Reshaping a minibinder for an Acinetobacter nuclease

A tyrosine sits on an accessible strand of a GIY-YIG nuclease family protein from Acinetobacter, with helices and loops filling out the site around it. This protein, possibly just one domain of it, is the target for a 67-residue minibinder.

Target: LNLAQLGALCISNLCATKPIEIKSGTIYVLRSKSDNSFIKEHKDVIHKIGVTTSKVNQRITDAKNDPTYLLADVELVASYGLPENIVPHKLEKLIHKVLQSAQLDINIEDRFGKPVKPKEWFLVSLNIINDIINHIKKGSIETVYYDAEKAQLISTS

Starting binder: QEELSEDEESDEEQAERIRRLWRQLAKQLGKNPKNPRHLAQDDEDFRELLQAGGGRIDIEPLALRAQ

In silico complex, binder last:
């Protein structure tokens, strides 16, 4: 590769195919440390799954004050690095679509009494989350969906 | 009296617990959600994401600290 070829590809392809900001993204998987009895008893099968372009440690530092983290500390149980050519919010939507049947219907109030409905908490095991990540890596995720009633990924092919 | 199996839940036992919990929650909420398979396959962002990675996405697991 020479500089002229690399430069031409970067200009045309970067403007057309990749975001203006080149950032590594991270898929992160959290468990809640809430004292709520249901969450505490079933902590190992209740997970928040998100994607961020910033440092995960920074996003979770203030979890006790944020209803999206159920107003409690959280534990990072898994994280995955994303390549630069992936738009993080689209990947997050993909993961949430695959897990849609497992989404918990949580209603919580912030400290001012306002209702908040966090939408990124799922009744799902960590091994299923790992399987979903592997399907995304292999390009086979369109062949599966999660069936919460059966607690398994269902293959269409 | 041996209690070795009570300290460690197998993947199959965990899946059965998840199925039981889901039935309890669905009964309380009257939920019968749509089949998510069709929603995922028909989503334009979903197809665009797969095409942008050439059908594969190089996701790299990071080290998990369990200490």
């Amino acid at each position: 590769l020479n500089l002229a070829q690399l430069g031409a590809l970067c200009i045309s392809n970067l403007c057309a195919t990749k975001p203006i900001e080149i950032k590594s993204g991270t898929i992160y998987v959290l468990r809640s440390k809430s004292d709520n009895s249901f969450i505490k008893e079933h902590k190992d099968v209740i997970h928040k799954i998100g994607v961020t372009t910033s440092k995960v440690n920074q996003r979770i530092t203030d979890a006790k004050n944020d209803p999206t983290y159920l107003l409690a500390d959280v534990e990072l149980v898994a994280s995955y690095g994303l390549p630069e050519n992936i738009v993080p919010h689209k990947l997050e939507k993909l993961i949430h679509k695959v897990l849609q049947s497992a989404q918990l219907d949580i209603n919580i109030e912030d400290r001012f009494g306002k209702p908040v409905k966090p939408k990124e908490w799922f009744l799902v095991s960590l091994n299923i989350i790992n399987d979903i990540i592997n399907h995304i890596k292999k390009g086979s995720i369109e062949t599966v969906y999660y069936d919460a009633e059966k607690a398994q990924l269902i293959s269409t092919s | 009296q041996e209690e070795l199996s009570e300290d460690e839940e197998s993947d199959e036992e965990q899946a059965e617990r998840i199925r039981r919990l889901w039935r309890q929650l669905a009964k309380q909420l009257g939920k019968n959600p749509k089949n998510p398979r069709h929603l995922a396959q028909d989503d334009e962002d979903f197809r665009e994401l797969l095409q942008a990675g050439g059908g594969r996405i190089d996701i790299e697991p990071l080290a998990l600290r369990a200490q």

Every structure here, and every verdict on whether binding rises, falls or holds, comes from computation rather than measurement. Each mutant is built on and compared with the baseline, the best binder so far. Mutations are always in the binder.

Problem: What does Q14L/L29K do in the first helix?

Solution: Computed binding holds steady, and the baseline stays. Leu14 gives up glutamine's hydrogen bond to target Asp44 and contact with Val45, resting on Ser125 instead. Lys29 adds a salt bridge to target Asp105, so gains and losses may cancel.

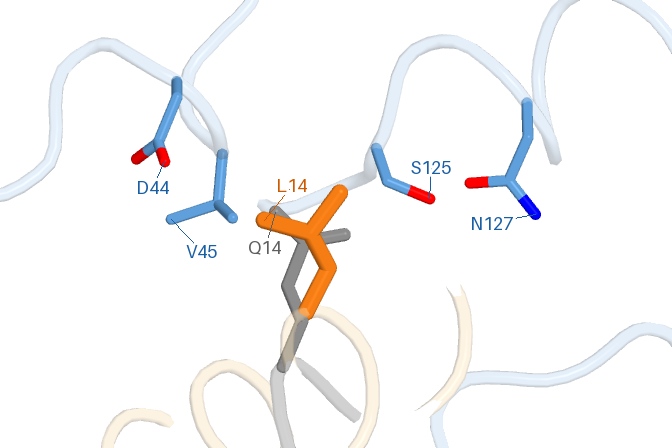
Q14L near target Asp44, Val45 and Ser125, with the old side chain gray, the new one orange and target residues blue. Here and below, any dashes link polar atoms that lie close in one sampled model; the text follows the consensus of the predictions, so the two can differ.

Problem: How does I18H/R56L, in the first helix and a loop, fare?

Solution: It is predicted to destabilize the complex and is dropped. Binder Ile18 fills a largely hydrophobic patch of target Val45, Leu123, Val124, Ser125 and Ala151, while Arg56 lies against target Lys138. Polar histidine may suit that patch poorly, but the mutant cannot be placed reliably, so the cause is uncertain.

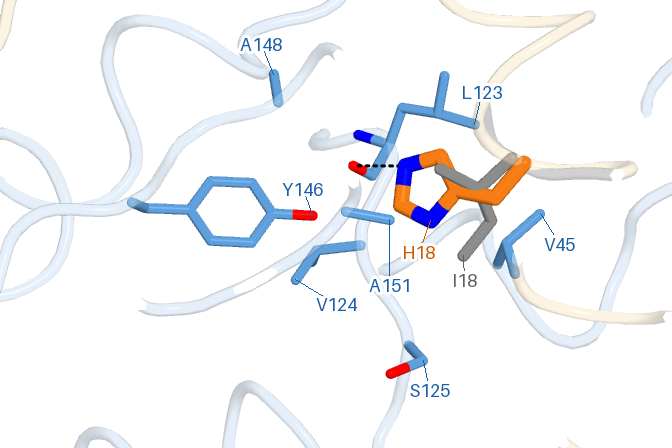
I18H among target Val45, Leu123, Val124, Ser125 and Ala151.

Problem: What about Q14H/L62F, which also alters the binder's strand?

Solution: Computed binding goes down, so the baseline stands. Binder Leu62 pairs its backbone with target Ser79 and leans on Tyr80 and Gly81, and Gln14 hydrogen bonds to target Asp44. Without a trustworthy model of the mutant, neither new ring can be singled out.

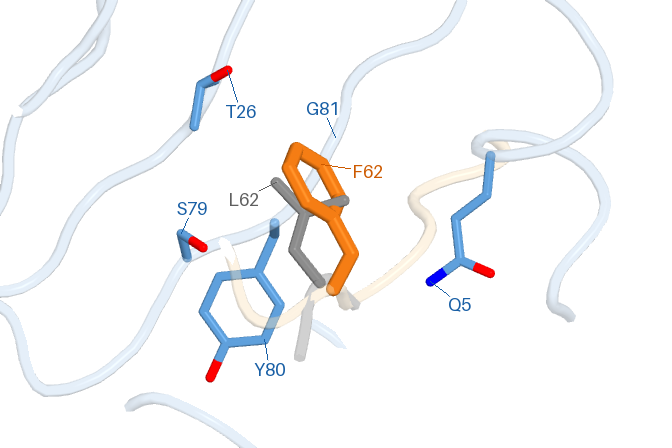
L62F beside target Ser79, Tyr80 and Gly81.

Problem: What happens with L39I/D43N in the central loop?

Solution: Predicted binding is unchanged, and neither mutation is kept. Ile39 settles against target Lys97 and Val98, where leucine made little contact. Neutral Asn43 loses aspartate's salt bridge to Lys97, perhaps offsetting the added packing.

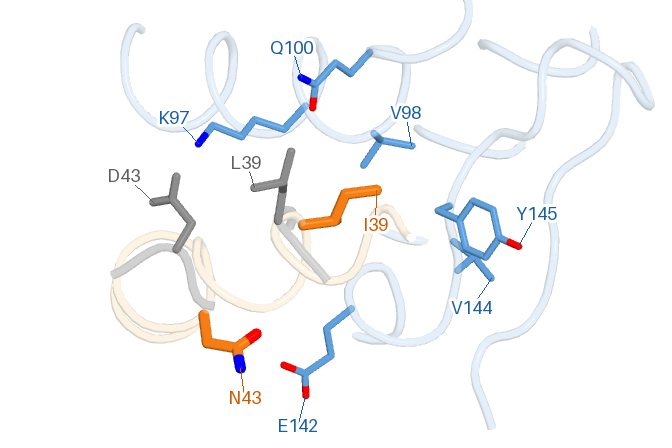
L39I and D43N near target Lys97, Val98 and Glu142.

Problem: What follows from D11L/N35I, two swaps from polar to hydrophobic?

Solution: The modelled complex is about as stable as before, and the baseline remains. Leu11 sits against target Asn127 and Ile35 against Tyr145, which the old side chains only graze. The closer contact brings no evident benefit.

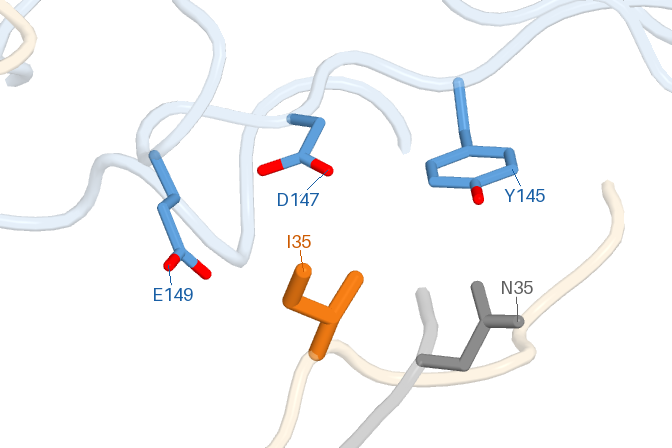
N35I next to target Tyr145, Asp147 and Glu149.

Problem: How does Q14L behave with a different partner, as Q14L/P61L?

Solution: Computed binding stays level, so the pair is set aside. Leu14 again trades target Asp44 and Val45 for Ser125, and Leu61 lies on target Tyr80 as proline did. The glutamine's hydrogen bond appears dispensable.

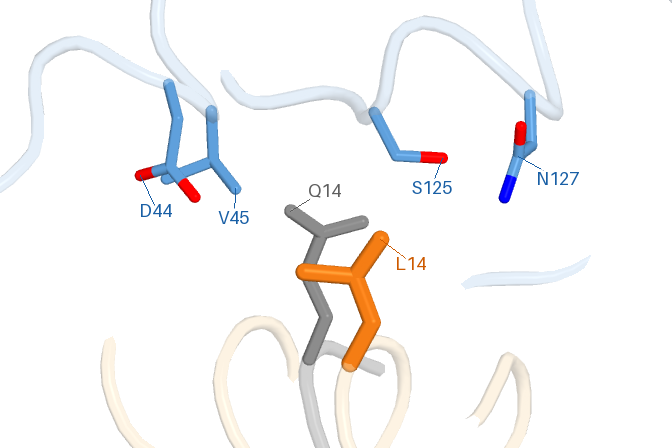
Q14L with target Asp44, Val45, Ser125 and Asn127.

Problem: What does F46V/I57K do to the second helix and the following loop?

Solution: Predicted binding hardly moves, and the baseline is retained. The smaller Val46 keeps target Leu94 but exchanges Ile141 and Glu142 for Lys93 and Lys97. Lys57 loses isoleucine's packing on target Pro83, Ile86 and Ile136 and its backbone bond to Lys137. Binder Arg56 and Asp58 pick up Ile136 and Pro83, which may compensate.

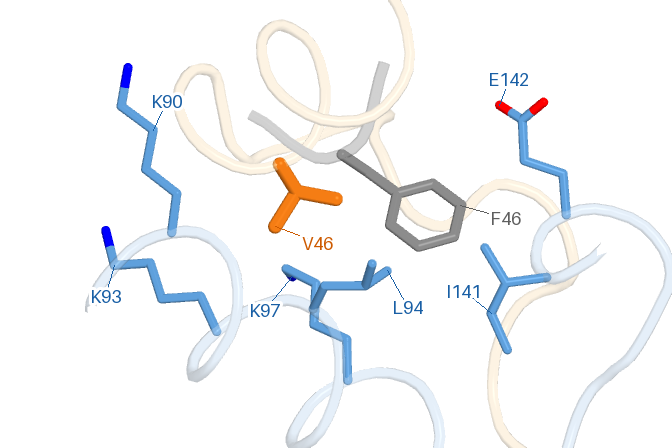
F46V near target Lys93, Leu94, Lys97, Ile141 and Glu142.

Problem: What is the effect of Q14W/E48Q, one mutation in each helix?

Solution: Computed binding goes down sharply, and the mutant is discarded. No dependable structure emerges. Gln48 cannot make glutamate's salt bridge to target Lys90, and tryptophan may be too bulky beside target Asp44 and Val45. Since leucine is tolerated at 14, losing the hydrogen bond there is unlikely to be the whole story.

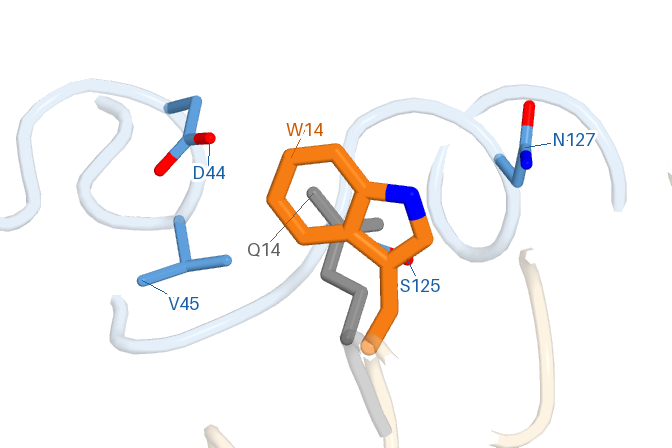
Q14W beside target Asp44, Val45 and Ser125.

Problem: How do the conservative swaps I18L/L64V fare?

Solution: They leave computed binding where it is and are not adopted. Leu18 covers isoleucine's patch except for target Ala151, consistent with a preference for aliphatic side chains there. Val64 rests on target Ala78 and Tyr80, where leucine only brushed the strand.

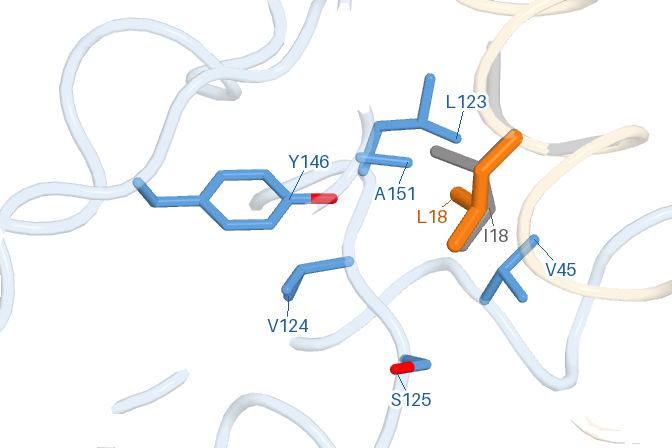
I18L among target Val45, Leu123, Val124 and Ser125.

Problem: What comes of R56Q/L62Y?

Solution: No real change in stability is predicted, so the baseline holds. Gln56 lies against target Lys138 as arginine did. Tyr62 keeps the backbone bond to target Ser79 and the packing on Tyr80 and Gly81, and extends to Lys23 and Thr26. A ring evidently fits, so size alone probably does not explain the Q14H/L62F result.

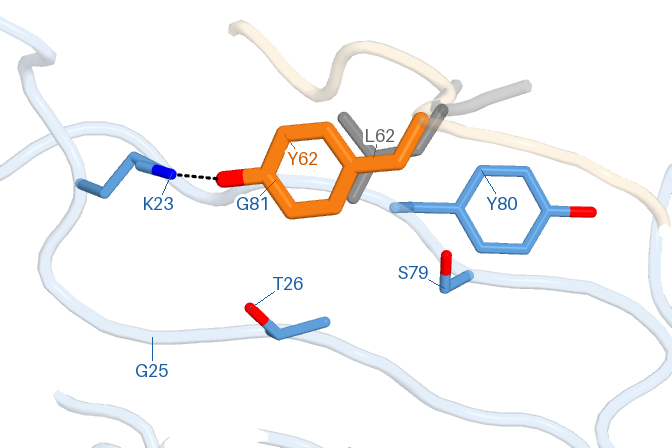
L62Y with target Lys23, Thr26, Ser79, Tyr80 and Gly81.

Problem: What does W22Y/A63Y do in the first helix and the strand?

Solution: Computed binding goes up, and this mutant becomes the baseline. Alanine had no consistent partner, whereas Tyr63 spreads over target Leu76, Val77 and Ala78 and bonds to Ser79, backbone to backbone. Tyr22 keeps target Ala148 and Glu149 but lets go of Ser101, Ala102 and Leu123. Nearby, binder Leu29 gains target Ala102 and Leu104, and Gln28 makes a backbone bond to Asp105. Better strand pairing is a plausible cause, though neither mutation is tested alone.

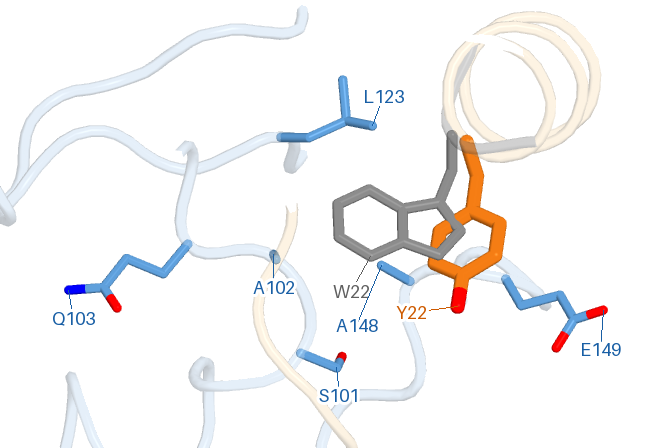
W22Y near target Ser101, Ala102, Leu123, Ala148 and Glu149.

Problem: How does K31L/P33L in the central loop fare?

Solution: This pair is predicted to destabilize the complex and is left behind. Position 31 loses its backbone hydrogen bond to target Gln100, and Leu33 abandons proline's packing on Gln100 and Tyr145. The recent contacts of binder Gln28 and Leu29 also vanish. Removing the rigid proline may let the loop rearrange.

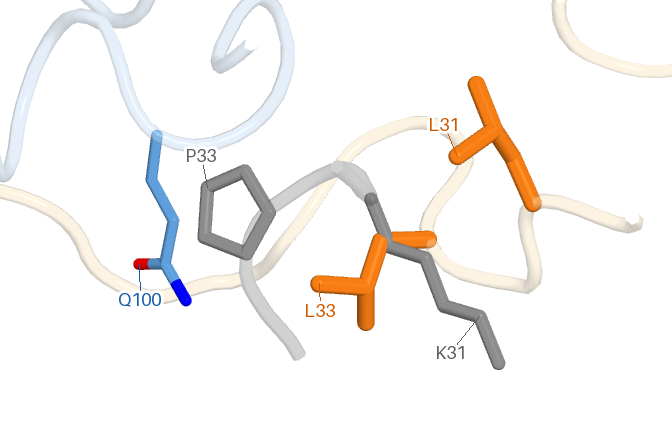
P33L and K31L near target Gln100, with the old binder laid onto the new pose.

Problem: What happens with A52E/G53S at the end of the second helix?

Solution: Computed binding is essentially the same, and the baseline continues. Glu52 loses alanine's backbone hydrogen bond to target Asn85, and Ser53, like glycine, only skims that residue. This corner seems to contribute little.

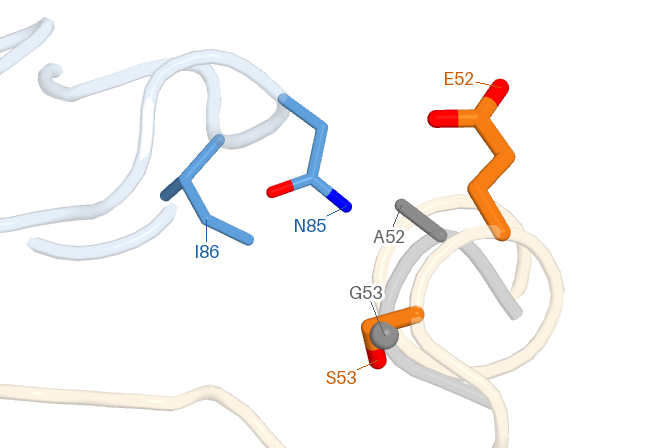
A52E and G53S beside target Asn85 and Ile86.

Problem: What is the effect of H38Y/R65Y, in two separate loops?

Solution: The mutations are predicted to stabilize the complex, and both enter the baseline. Tyr38 lies across target Leu94, Lys97 and Val98, a nonpolar helix surface where histidine found no steady hold. Tyr65 keeps arginine's backbone bond and packing with target Val77, shedding both a salt bridge to Glu75 and a likely repulsion from Arg31. Binder Asn35 gains hydrogen bonds to target Asp147 and Ala148, while the Gln28 and Leu29 contacts are lost. Either tyrosine could account for the gain.

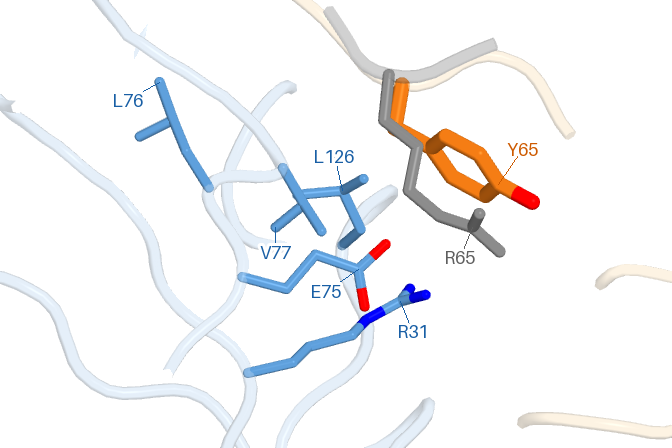
R65Y with target Arg31, Glu75 and Val77.

Problem: What does R56L/L62M do?

Solution: Computed binding goes down, and the baseline is unchanged. Leu56 loses arginine's faint contact with target Lys137. Met62 keeps the backbone bond to target Ser79 and the packing on Tyr80 and Gly81, but no longer packs against Ser79. These small changes explain little, although both mutants containing R56L fall, hinting that position 56 prefers a polar residue.

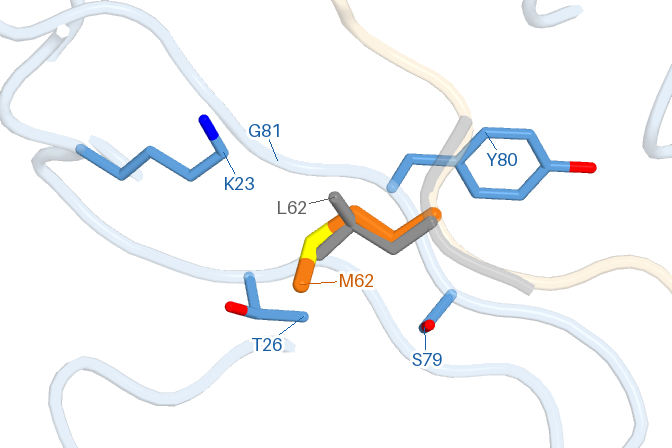
L62M next to target Ser79, Tyr80 and Gly81.

Problem: How does L21R/L39F, in the first helix and central loop, fare?

Solution: It is predicted to destabilize the complex severely and is rejected. Arg21 forms a salt bridge to target Asp44 and keeps His42, but surrenders leucine's packing on Phe38 and Leu123. Phe39 retains target Tyr145, swapping Thr143 and Val144 for Thr156. The binder shifts, and its Asp11 and Gln14 lose hydrogen bonds. A charge in a hydrophobic patch is a likely culprit, though the larger ring may contribute.

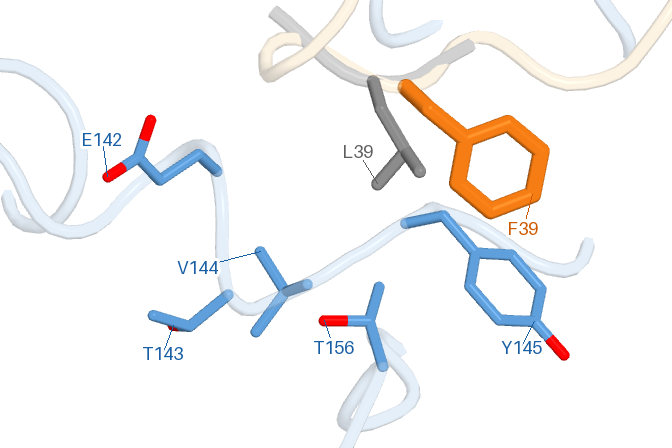
L39F near target Thr143, Val144, Tyr145 and Thr156.

Problem: What comes of F46Y/G53S in the second helix?

Solution: Computed binding goes up, and the mutant becomes the baseline. Tyr46 touches the same target Leu94, Ile141 and Glu142 as phenylalanine, and Ser53 remains at the fringe of target Asn85 and Ile86. Binder Glu60 gains a salt bridge to target Lys23, while Gln41 loses a backbone bond to Glu142. The earlier neutral result with G53S points tentatively to the tyrosine, but the contacts offer no clear explanation.

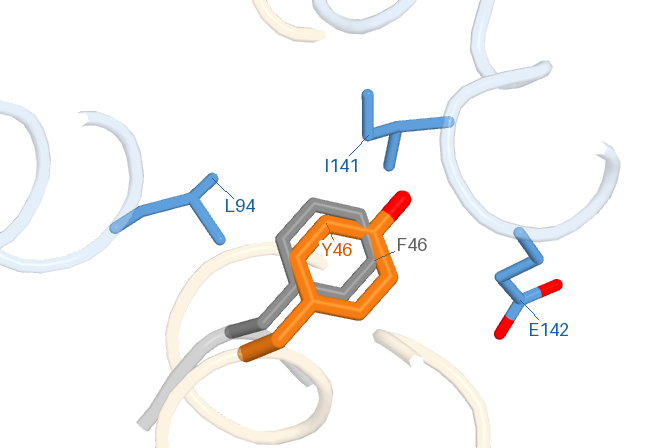
F46Y against target Leu94, Ile141 and Glu142.

This last mutant is the best overall. It carries W22Y/H38Y/F46Y/G53S/A63Y/R65Y, has a confidently modelled interface, and is predicted to bind far better than the starting design.

Final binder: QEELSEDEESDEEQAERIRRLYRQLAKQLGKNPKNPRYLAQDDEDYRELLQASGGRIDIEPLYLYAQ

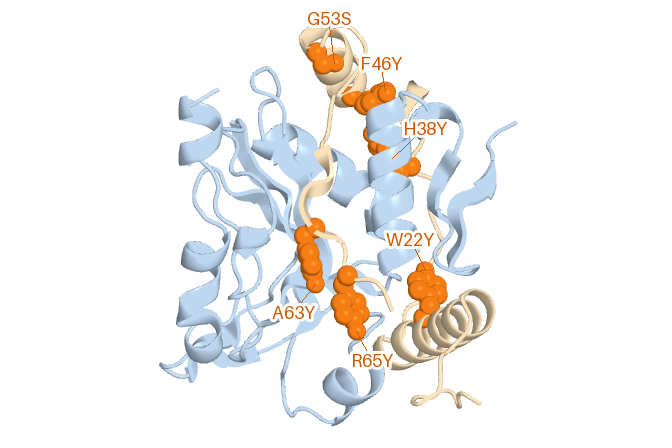
The whole final complex, with the target pale blue, the binder pale orange and side chains that differ from the start as orange spheres.

So what does this target want? The predictions favor a binder strand, positions 60 to 65, that pairs its backbone with target Gly81, Ser79 and Val77. Binder Ile59, Pro61 and Leu62 surround target Tyr80, and tyrosines suit 63 and 65. They also favor tyrosines at 38 and 46 against the helix bearing target Leu94, with binder Asp43 and Asp45 answering Lys97. On the first helix, aliphatic side chains at 18 and 21 cover the patch around target Leu123, and tyrosine suffices at 22.

The predictions argue against polar or charged residues at 18 and 21, large rings at 14, leucine at 56, and replacing Lys31 and Pro33 together. Removing the charge at 48 and enlarging 39 are also suspect. Each warning rests on paired mutations, so the blame remains an inference.